Engineer: What surface does this nanobody cover on its target, an HD domain-containing protein from Actinomycetes?

The target sequence is: MTRVAAQAARYARTVDPRRRDALIAAAWLHDIGYVPALRDTGFHPVDGARYLRARGWPEEVCALVAHHSGARYIAAERGIDEALSDFTFVEDEVTDAVTLADQTSSPTGHTVMDVEDRMRDMLDRHGPDSPHHRAHPKRASYFRAVRDRVGRRLDADDAGAPNPV

The starting nanobody is: EVQLVESGGGQVETGGSLRLSCQASGSTSDIIFTAWFRQRPGKEREFVATIFPITGFTTYGSSVKGRFTISRDNAKSTVYLQMNSLKPEDTAVYYCYALDPLGDSWGQGTQVTVSS

Predicted complex (target, then binder):
Amino acid sequence: MTRVAAQAARYARTVDPRRRDALIAAAWLHDIGYVPALRDTGFHPVDGARYLRARGWPEEVCALVAHHSGARYIAAERGIDEALSDFTFVEDEVTDAVTLADQTSSPTGHTVMDVEDRMRDMLDRHGPDSPHHRAHPKRASYFRAVRDRVGRRLDADDAGAPNPV
Amino acid sequence: EVQLVESGGGQVETGGSLRLSCQASGSTSDIIFTAWFRQRPGKEREFVATIFPITGFTTYGSSVKGRFTISRDNAKSTVYLQMNSLKPEDTAVYYCYALDPLGDSWGQGTQVTVSS
């Protein structure tokens, strides 16, 4: 299992039990759009999601793959947000969980990283004129909000309260 | 360069059970995941179940969850689909599927027919 899938399992208790399989599947599948045979647009969240949809995967899994880790902010900077719009974005506990799982896993998938360190590593790997740098102000704000929401859901679960919607 | 051969299909009464097998050959060590899909008469192909090779973690389509179980035997390079409590709506051609870094592979399919 990749570190992202392991982190998703850690956050699974923040998600409705009926949706946990979709969370874990999305965590395993989020980067399949990098497989050369699956390339379509060259933007792996869309390419992976289109592939899965064409093969009959559940739409929830396809949408989670398409929108993982704030893909819409990168798509806007690349001028390909129209392709991503074919997949519904819902800002909810499942999208939050898969995003945080990805954003607390190292790029190699071997170690756990804090969200701030992970973002710093991403910026170090991309040039200052890259779509990732241009998207960073909005995307970082989104990642911090996701971390806070997942953290509150974990705290609520530890206290025995129902997870917030 | 992965070849998949399904077996185990057939005819069974409502409430019955079948076990499908999918034997993989070729470059099986690079498989990213293995799955079962099905195509019901007049319908598009749909996801049934998947298994991830490292952890053995499984997921299922909502219509089969609780009734079907996917499993693997790595020594035999074989993935199984145990289908219990079968219903007429489970009648379909069942396809084994694998994704690896070079692309996807499909088996030829095996017919499952569930009679009333």
């Amino acid at each position: 299992m990749t570190r992202v899938a392991a982190q998703a399992a850690r956050y699974a208790r923040t998600v409705d039990p009926r949706r946990r399989d979709a969370l874990i599947a999305a965590a395993w599948l989020h980067d399949i759009g990098y497989v050369p045979a699956l390339r379509d647009t060259g933007f792996h969240p869309v390419d992976g999601a289109r592939y899965l949809r064409a093969r009959g995967w559940p739409e929830e899994v396809c949408a989670l793959v398409a929108h993982h880790s704030g893909a819409r902010y990168i798509a806007a900077e690349r001028g390909i947000d129209e392709a991503l719009s074919d997949f519904t974005f819902v800002e909810d506990e499942v999208t939050d969980a898969v995003t945080l799982a990805d954003q607390t896993s190292s790029p190699t998938g071997h170690t756990v990283m804090d969200v701030e360190d992970r973002m710093r590593d991403m910026l170090d790997r991309h040039g200052p004129d890259s779509p990732h740098h241009r998207a960073h102000p909005k995307r970082a704000s989104y990642f911090r909000a996701v971390r806070d929401r997942v953290g509150r859901r974990l705290d609520a679960d530890d206290a025995g309260a129902p997870n917030p919607v | 360069e992965v070849q998949l051969v399904e077996s185990g299909g057939g005819q069974v009464e409502t409430g019955g059970s079948l076990r499908l097998s999918c034997q993989a050959s070729g470059s099986t060590s690079d498989i990213i995941f293995t799955a079962w899909f099905r195509q019901r008469p007049g319908k598009e192909r749909e996801f049934v179940a998947t298994i991830f090779p490292i952890t053995g973690f499984t997921t299922y389509g909502s219509s089969v969850k609780g009734r079907f179980t996917i499993s693997r035997d790595n020594a035999k390079s074989t993935v199984y689909l145990q289908m219990n409590s079968l219903k007429p709506e489970d009648t379909a051609v069942y396809y084994c599927y694998a994704l690896d870094p070079l692309g996807d592979s499909w088996g030829q399919g095996t017919q499952v027919t569930v009679s009333s």

Analyst: A largely hydrophobic patch of helices and loops, including target Trp28, Leu29, Tyr51 and Trp57, with charges at Asp21 and Arg55. The binder covers it with its CDR loops and part of its framework. Numbering runs sequentially along each chain, without an antibody scheme. All structures and outcomes here are computed, not measured.

Engineer: Start with Thr58Tyr in CDR2. Is it a predicted upgrade or downgrade?

Analyst: Neither; a sideways move. The threonine only grazes target Asp21, and the tyrosine makes no lasting contact. The starting design remains the current lead.

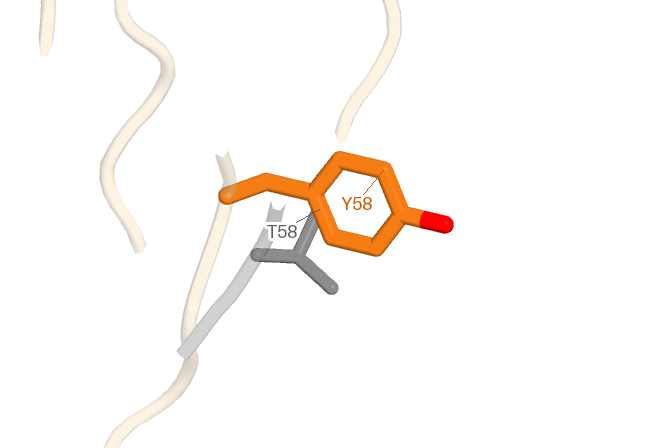
Thr58Tyr has no target residue near enough to draw; close-ups show old side chains in gray, new ones in orange and target residues in blue. Throughout, dashed lines are the polar contacts of just the one model drawn; some don't hold up in repeat predictions, and the text doesn't count them.

Engineer: With Leu102Glu in CDR3, would you expect a stronger or weaker binder?

Analyst: Comparable to before. Either side chain just brushes target Ala37, so the charge probably stays in solvent. Binder Phe47 adds packing on target Gly56, but the mutation isn't kept.

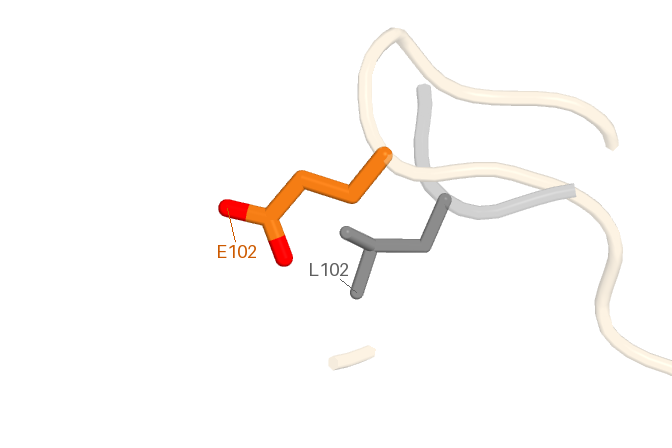
Leu102Glu, with no target residue close enough to show.

Engineer: Take Ile32Tyr in CDR1 with Pro53Asp in CDR2. Is predicted binding stronger or weaker?

Analyst: Stronger. Isoleucine hardly reaches target Val35, whereas the longer tyrosine packs against it. Neither residue at position 53 holds a steady contact, though binder Phe57 gains one with target Trp28. Covering a valine with a ring plausibly helps, but the mutations arrive together, so neither gets sole credit. This mutant becomes the current lead.

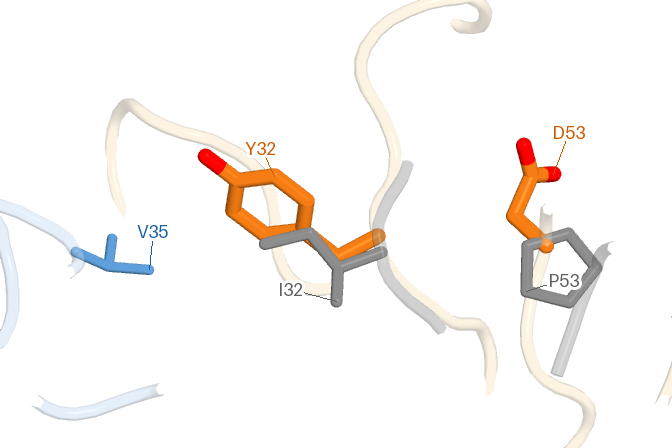
Ile32Tyr and Pro53Asp, with target Val35.

Engineer: Is Tyr97Glu in CDR3 a modelled upgrade or downgrade?

Analyst: A downgrade, so it is dropped. Both side chains hydrogen-bond to target Tyr51, and binder Trp106 even gains packing on target Arg55. The contacts don't explain the loss; perhaps the ring fills useful space, or a partly buried charge is costly.

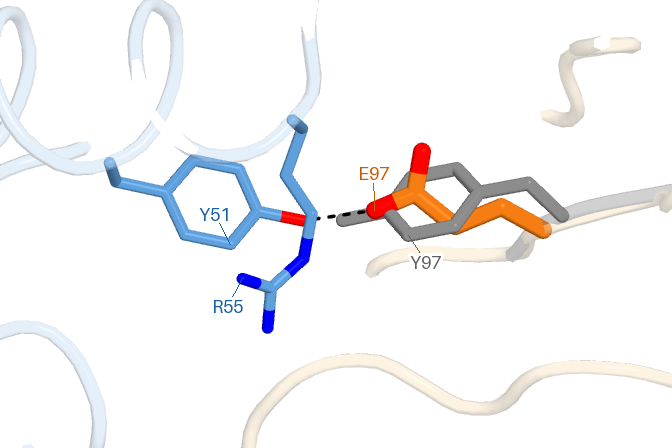
Tyr97Glu, with target Tyr51 and Arg55.

Engineer: Would Thr50Gln in CDR2 be expected to make a stronger or weaker binder?

Analyst: Much weaker. The threonine rests against target Trp57, and with glutamine no reliable binding arrangement emerges. I infer that this spot has little room for a longer polar side chain. Thr50 stays.

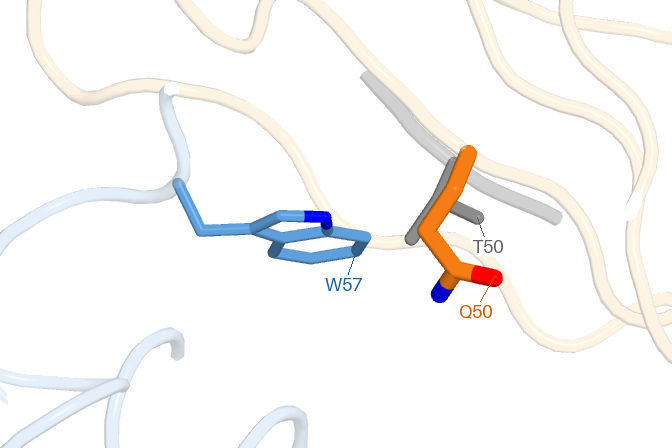
Thr50Gln, with target Trp57.

Engineer: Which word fits predicted binding for Leu99Met in CDR3: stronger or weaker?

Analyst: Neither; about equal. Both hydrophobic side chains pack against target Leu38 and Tyr51, which suggests some freedom of shape. Binder Ile54 and Thr55 lose their contacts with target Thr2 and Trp28, respectively, at no evident cost. The current lead keeps leucine.

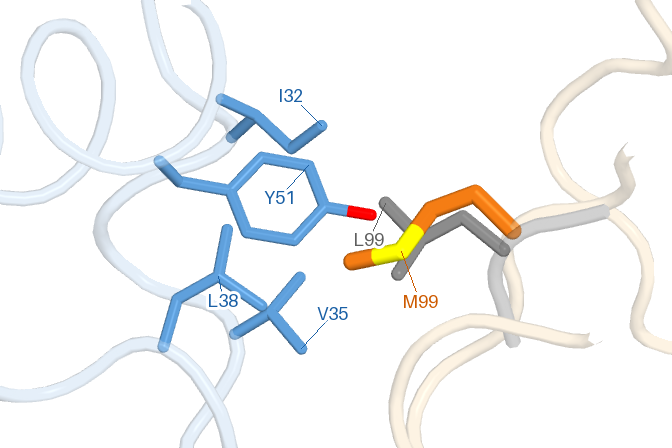
Leu99Met, with target Ile32, Val35, Leu38 and Tyr51.

Engineer: Does Thr55Arg in CDR2 compute as an upgrade or a downgrade?

Analyst: An upgrade, and it joins the current lead. The threonine lies against target Trp28, while the arginine has no steady partner. However, binder Asp53 now packs on Trp28 and binder Thr59 on target Ile24, as binder Ile54 leaves target Thr2. The benefit seems indirect, perhaps from the loop settling differently.

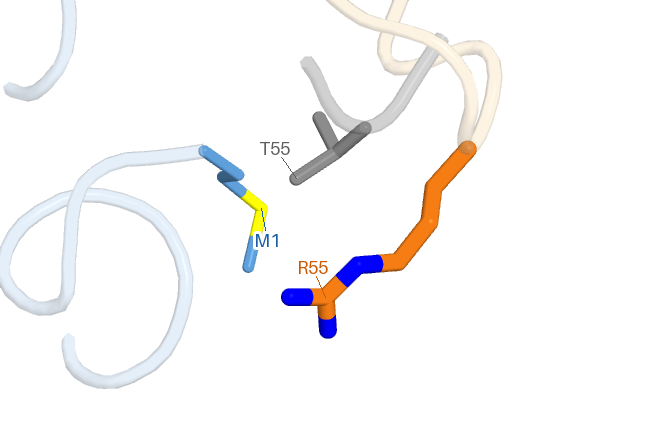
Thr55Arg, with target Met1 and the old binder laid onto the new pose.

Engineer: Would you expect Pro101Glu in CDR3 to give a stronger or weaker binder?

Analyst: Weaker, so it isn't kept. Proline skims target Val35 and Ala37; glutamate skims those and Pro36, none of which complements its charge. Farther away, binder Asp53 loses target Trp28, and binder Thr59 loses target Ile24 and Ala25.

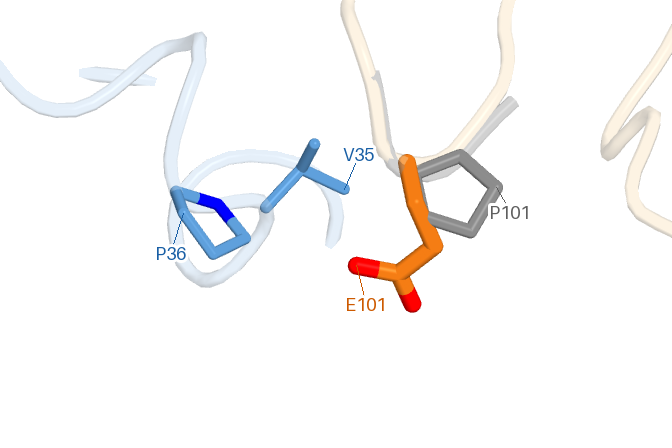
Pro101Glu, with target Val35 and Pro36.

Engineer: And Pro101Trp: stronger or weaker in the prediction?

Analyst: Weaker. Tryptophan turns proline's glancing contact into real packing on target Val35 and Pro36, yet binder Thr59 again loses target Ile24. Since two very different replacements both fall short, proline's rigidity may help shape CDR3. It stays.

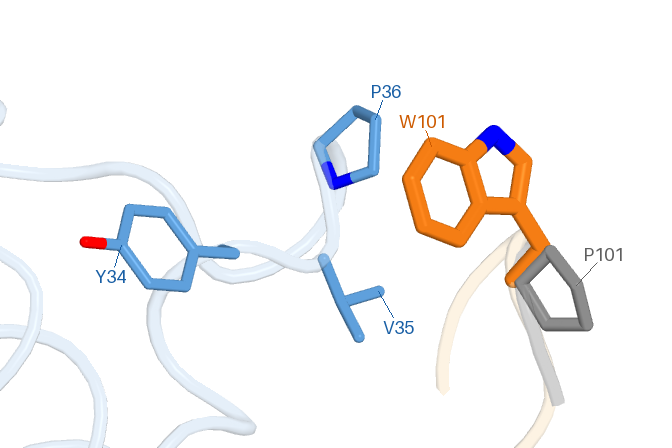
Pro101Trp, with target Tyr34, Val35 and Pro36.

Engineer: Are Asp53Ile and Thr58His, together in CDR2, a predicted upgrade or downgrade?

Analyst: A large downgrade, and both are dropped. Isoleucine fails to keep the aspartate's packing on target Trp28, while histidine, like threonine, only brushes target Asp21. Binder Phe37 also loses target Gly56, and binder Thr59 loses target Ile24 and Ala25. The contacts cast suspicion on position 53, but this pair can't establish that.

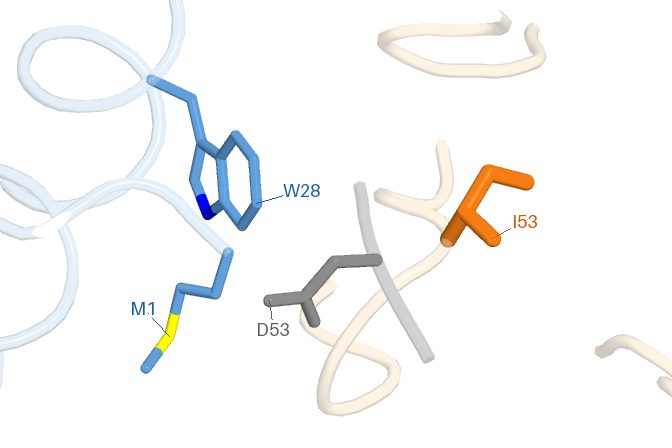
Asp53Ile, with target Met1 and Trp28.

Engineer: With Phe33Met in CDR1 and Asp100Leu in CDR3, is the modelled binder stronger or weaker?

Analyst: Far weaker. Phenylalanine spans target Leu29 and Trp57; methionine keeps only Trp57. Position 100 grazes target Val35 either way. Binder Tyr32 loses target Val35, binder Thr59 loses target Ile24, and binder Tyr60 loses its backbone hydrogen bond to target Asp21. Either mutation could be behind this widespread loosening, and neither is kept.

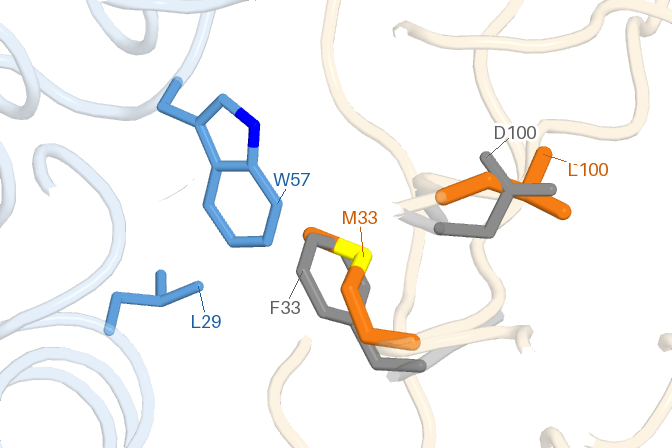
Phe33Met and Asp100Leu, with target Leu29 and Trp57.

Engineer: For Asp53Phe plus Arg55Ile in CDR2, is predicted binding stronger or weaker?

Analyst: Much weaker. Phenylalanine gives up the aspartate's contact with target Trp28, and isoleucine, replacing an arginine with no steady partner, scarcely reaches target Ala5 and Ile24. The whole binder shifts. Its Phe52 gains target Trp57 and its Ile54 gains target Trp28, but its Phe37 and Phe57 lose those same tryptophans, respectively. The backbone hydrogen bond from binder Phe47 to target Gly56 also goes. Extra hydrophobicity apparently can't replace a good fit, so the current lead stands.

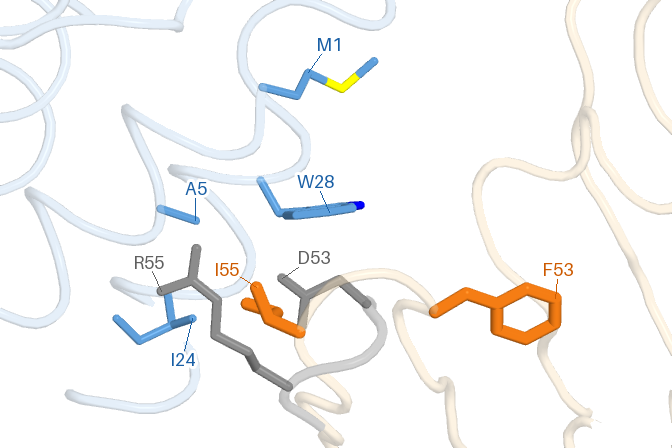
Arg55Ile and Asp53Phe, with target Met1, Ala5, Ile24 and Trp28.

Engineer: Is Phe52Leu in CDR2 with Asp104Arg in CDR3 a computed upgrade or downgrade?

Analyst: A major downgrade, and it is discarded. In the current lead, Phe52 packs against target Ala25, Trp28 and Leu29, while Asp104 hydrogen-bonds to target Tyr51 and forms a salt bridge with target Arg55. The mutant has no trustworthy placement on the target. Shrinking the ring and bringing like charges together could each do harm; this pair doesn't separate them.

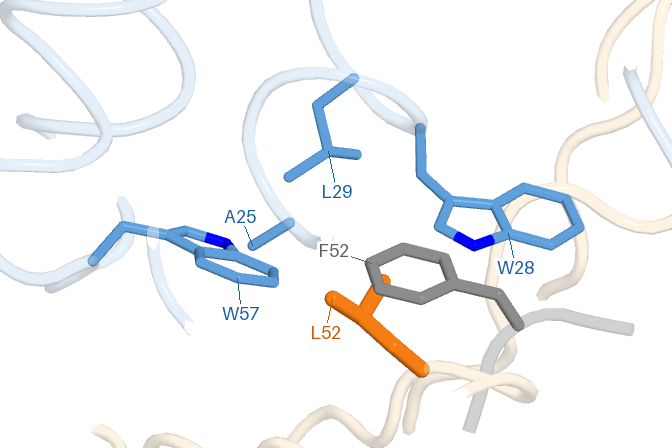
Phe52Leu, with target Ala25, Trp28, Leu29 and Trp57.

Engineer: Would Phe57Thr in CDR2 give a stronger or weaker binder, as modelled?

Analyst: Stronger, making this mutant the current lead. Phenylalanine contacts target Ile24 and Trp28, and threonine keeps only Trp28. The contacts alone don't account for the gain, though a smaller side chain may let the loop sit more comfortably against the helix.

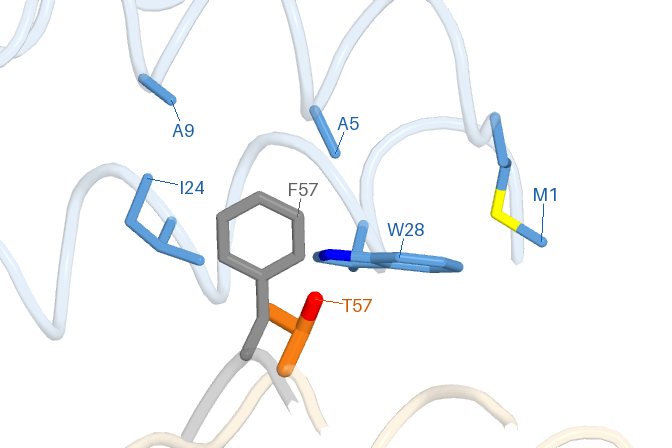
Phe57Thr, with target Met1, Ala5, Ala9, Ile24 and Trp28.

Engineer: What about expected binding for Tyr97Phe in CDR3: stronger or weaker?

Analyst: About equal, so tyrosine stays. Removing the hydroxyl removes the hydrogen bond to target Tyr51, leaving only a light touch. Glutamate keeps that bond and fares worse, so an uncharged ring seems to matter more than the bond.

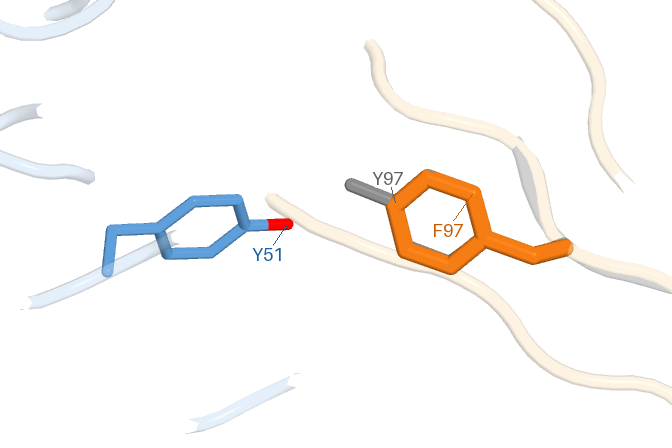
Tyr97Phe, with target Tyr51.

Engineer: Is Phe33Leu in CDR1 a predicted upgrade or downgrade?

Analyst: A sideways move, and it isn't adopted. Phenylalanine packs on target Leu29, Ile32 and Trp57, and leucine on Trp57 alone. The other contacts seem dispensable, so losing Leu29 may not explain the earlier Phe33Met and Asp100Leu result.

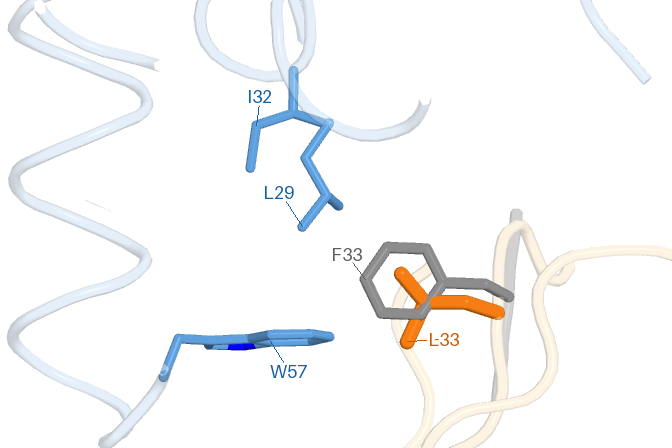
Phe33Leu, with target Leu29, Ile32 and Trp57.

Engineer: With Phe52Leu alone, would you expect a stronger or weaker binder?

Analyst: Far weaker, so Phe52 stays. Leucine holds target Ala25 and Trp28 but no longer reaches Leu29. Binder Thr57 slides from target Trp28 to Ile24, binder Thr59 loses target Asp21, and binder Phe47 replaces Phe37 in packing on target Gly56. The full ring likely seats CDR2 on this helix. This mutation is damaging by itself, which leaves the effect of Asp104Arg unresolved.

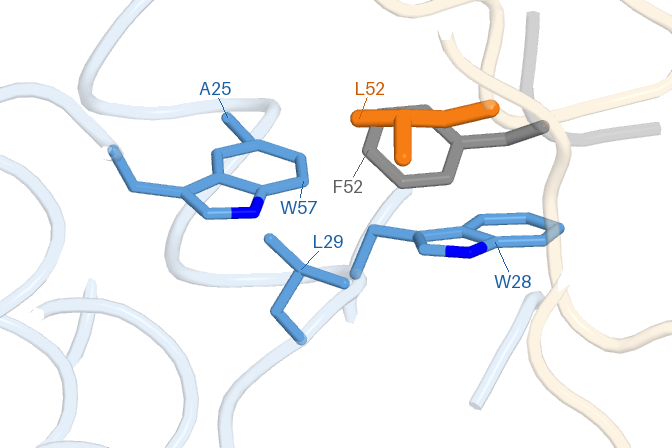
Phe52Leu alone, with target Ala25, Trp28, Leu29 and Trp57.

Engineer: Which design is best overall?

Analyst: The one carrying Ile32Tyr, Pro53Asp, Thr55Arg and Phe57Thr. It is predicted to bind far better than the start, with a confidently modelled interface.

Its sequence is: EVQLVESGGGQVETGGSLRLSCQASGSTSDIYFTAWFRQRPGKEREFVATIFDIRGTTTYGSSVKGRFTISRDNAKSTVYLQMNSLKPEDTAVYYCYALDPLGDSWGQGTQVTVSS

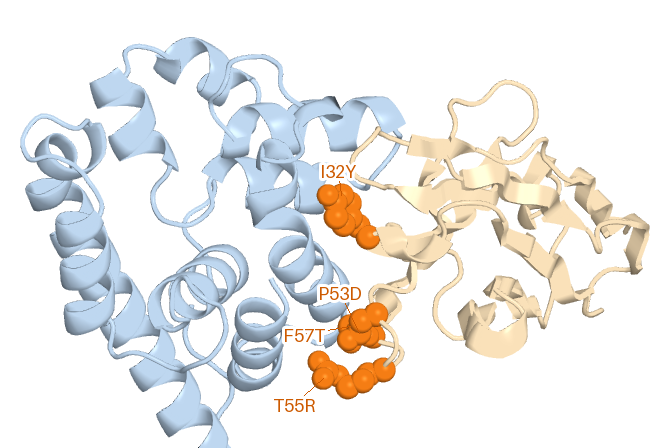
The final complex, with the target pale blue, the binder pale orange and side chains that differ from the start as orange spheres.

Engineer: So what does this target want from a binder?

Analyst: The predictions favor close-fitting cover for its two tryptophans. Around target Trp28, that means an aromatic ring at binder position 52 and a small residue such as threonine at 57. Asp53 and Arg55 on the binder suit this loop, though aspartate's own contribution is never isolated. Target Trp57 is best served by compact Thr50, phenylalanine or leucine at 33, and framework Phe37 and Phe47.

Toward the edges, the favored binder has Tyr32 on target Val35, an uncharged ring at 97, leucine or methionine at 99, and proline at 101. It also retains salt bridges from its Lys65 to target Asp21 and its Asp104 to target Arg55, although neither is tested alone. Binder positions 58 and 102 appear tolerant.

The predictions argue against shrinking Phe52, lengthening Thr50 to glutamine, putting glutamate at 97, replacing Pro101, or making positions 53 and 55 hydrophobic together. On this surface, they favor overall fit above simply adding contacts.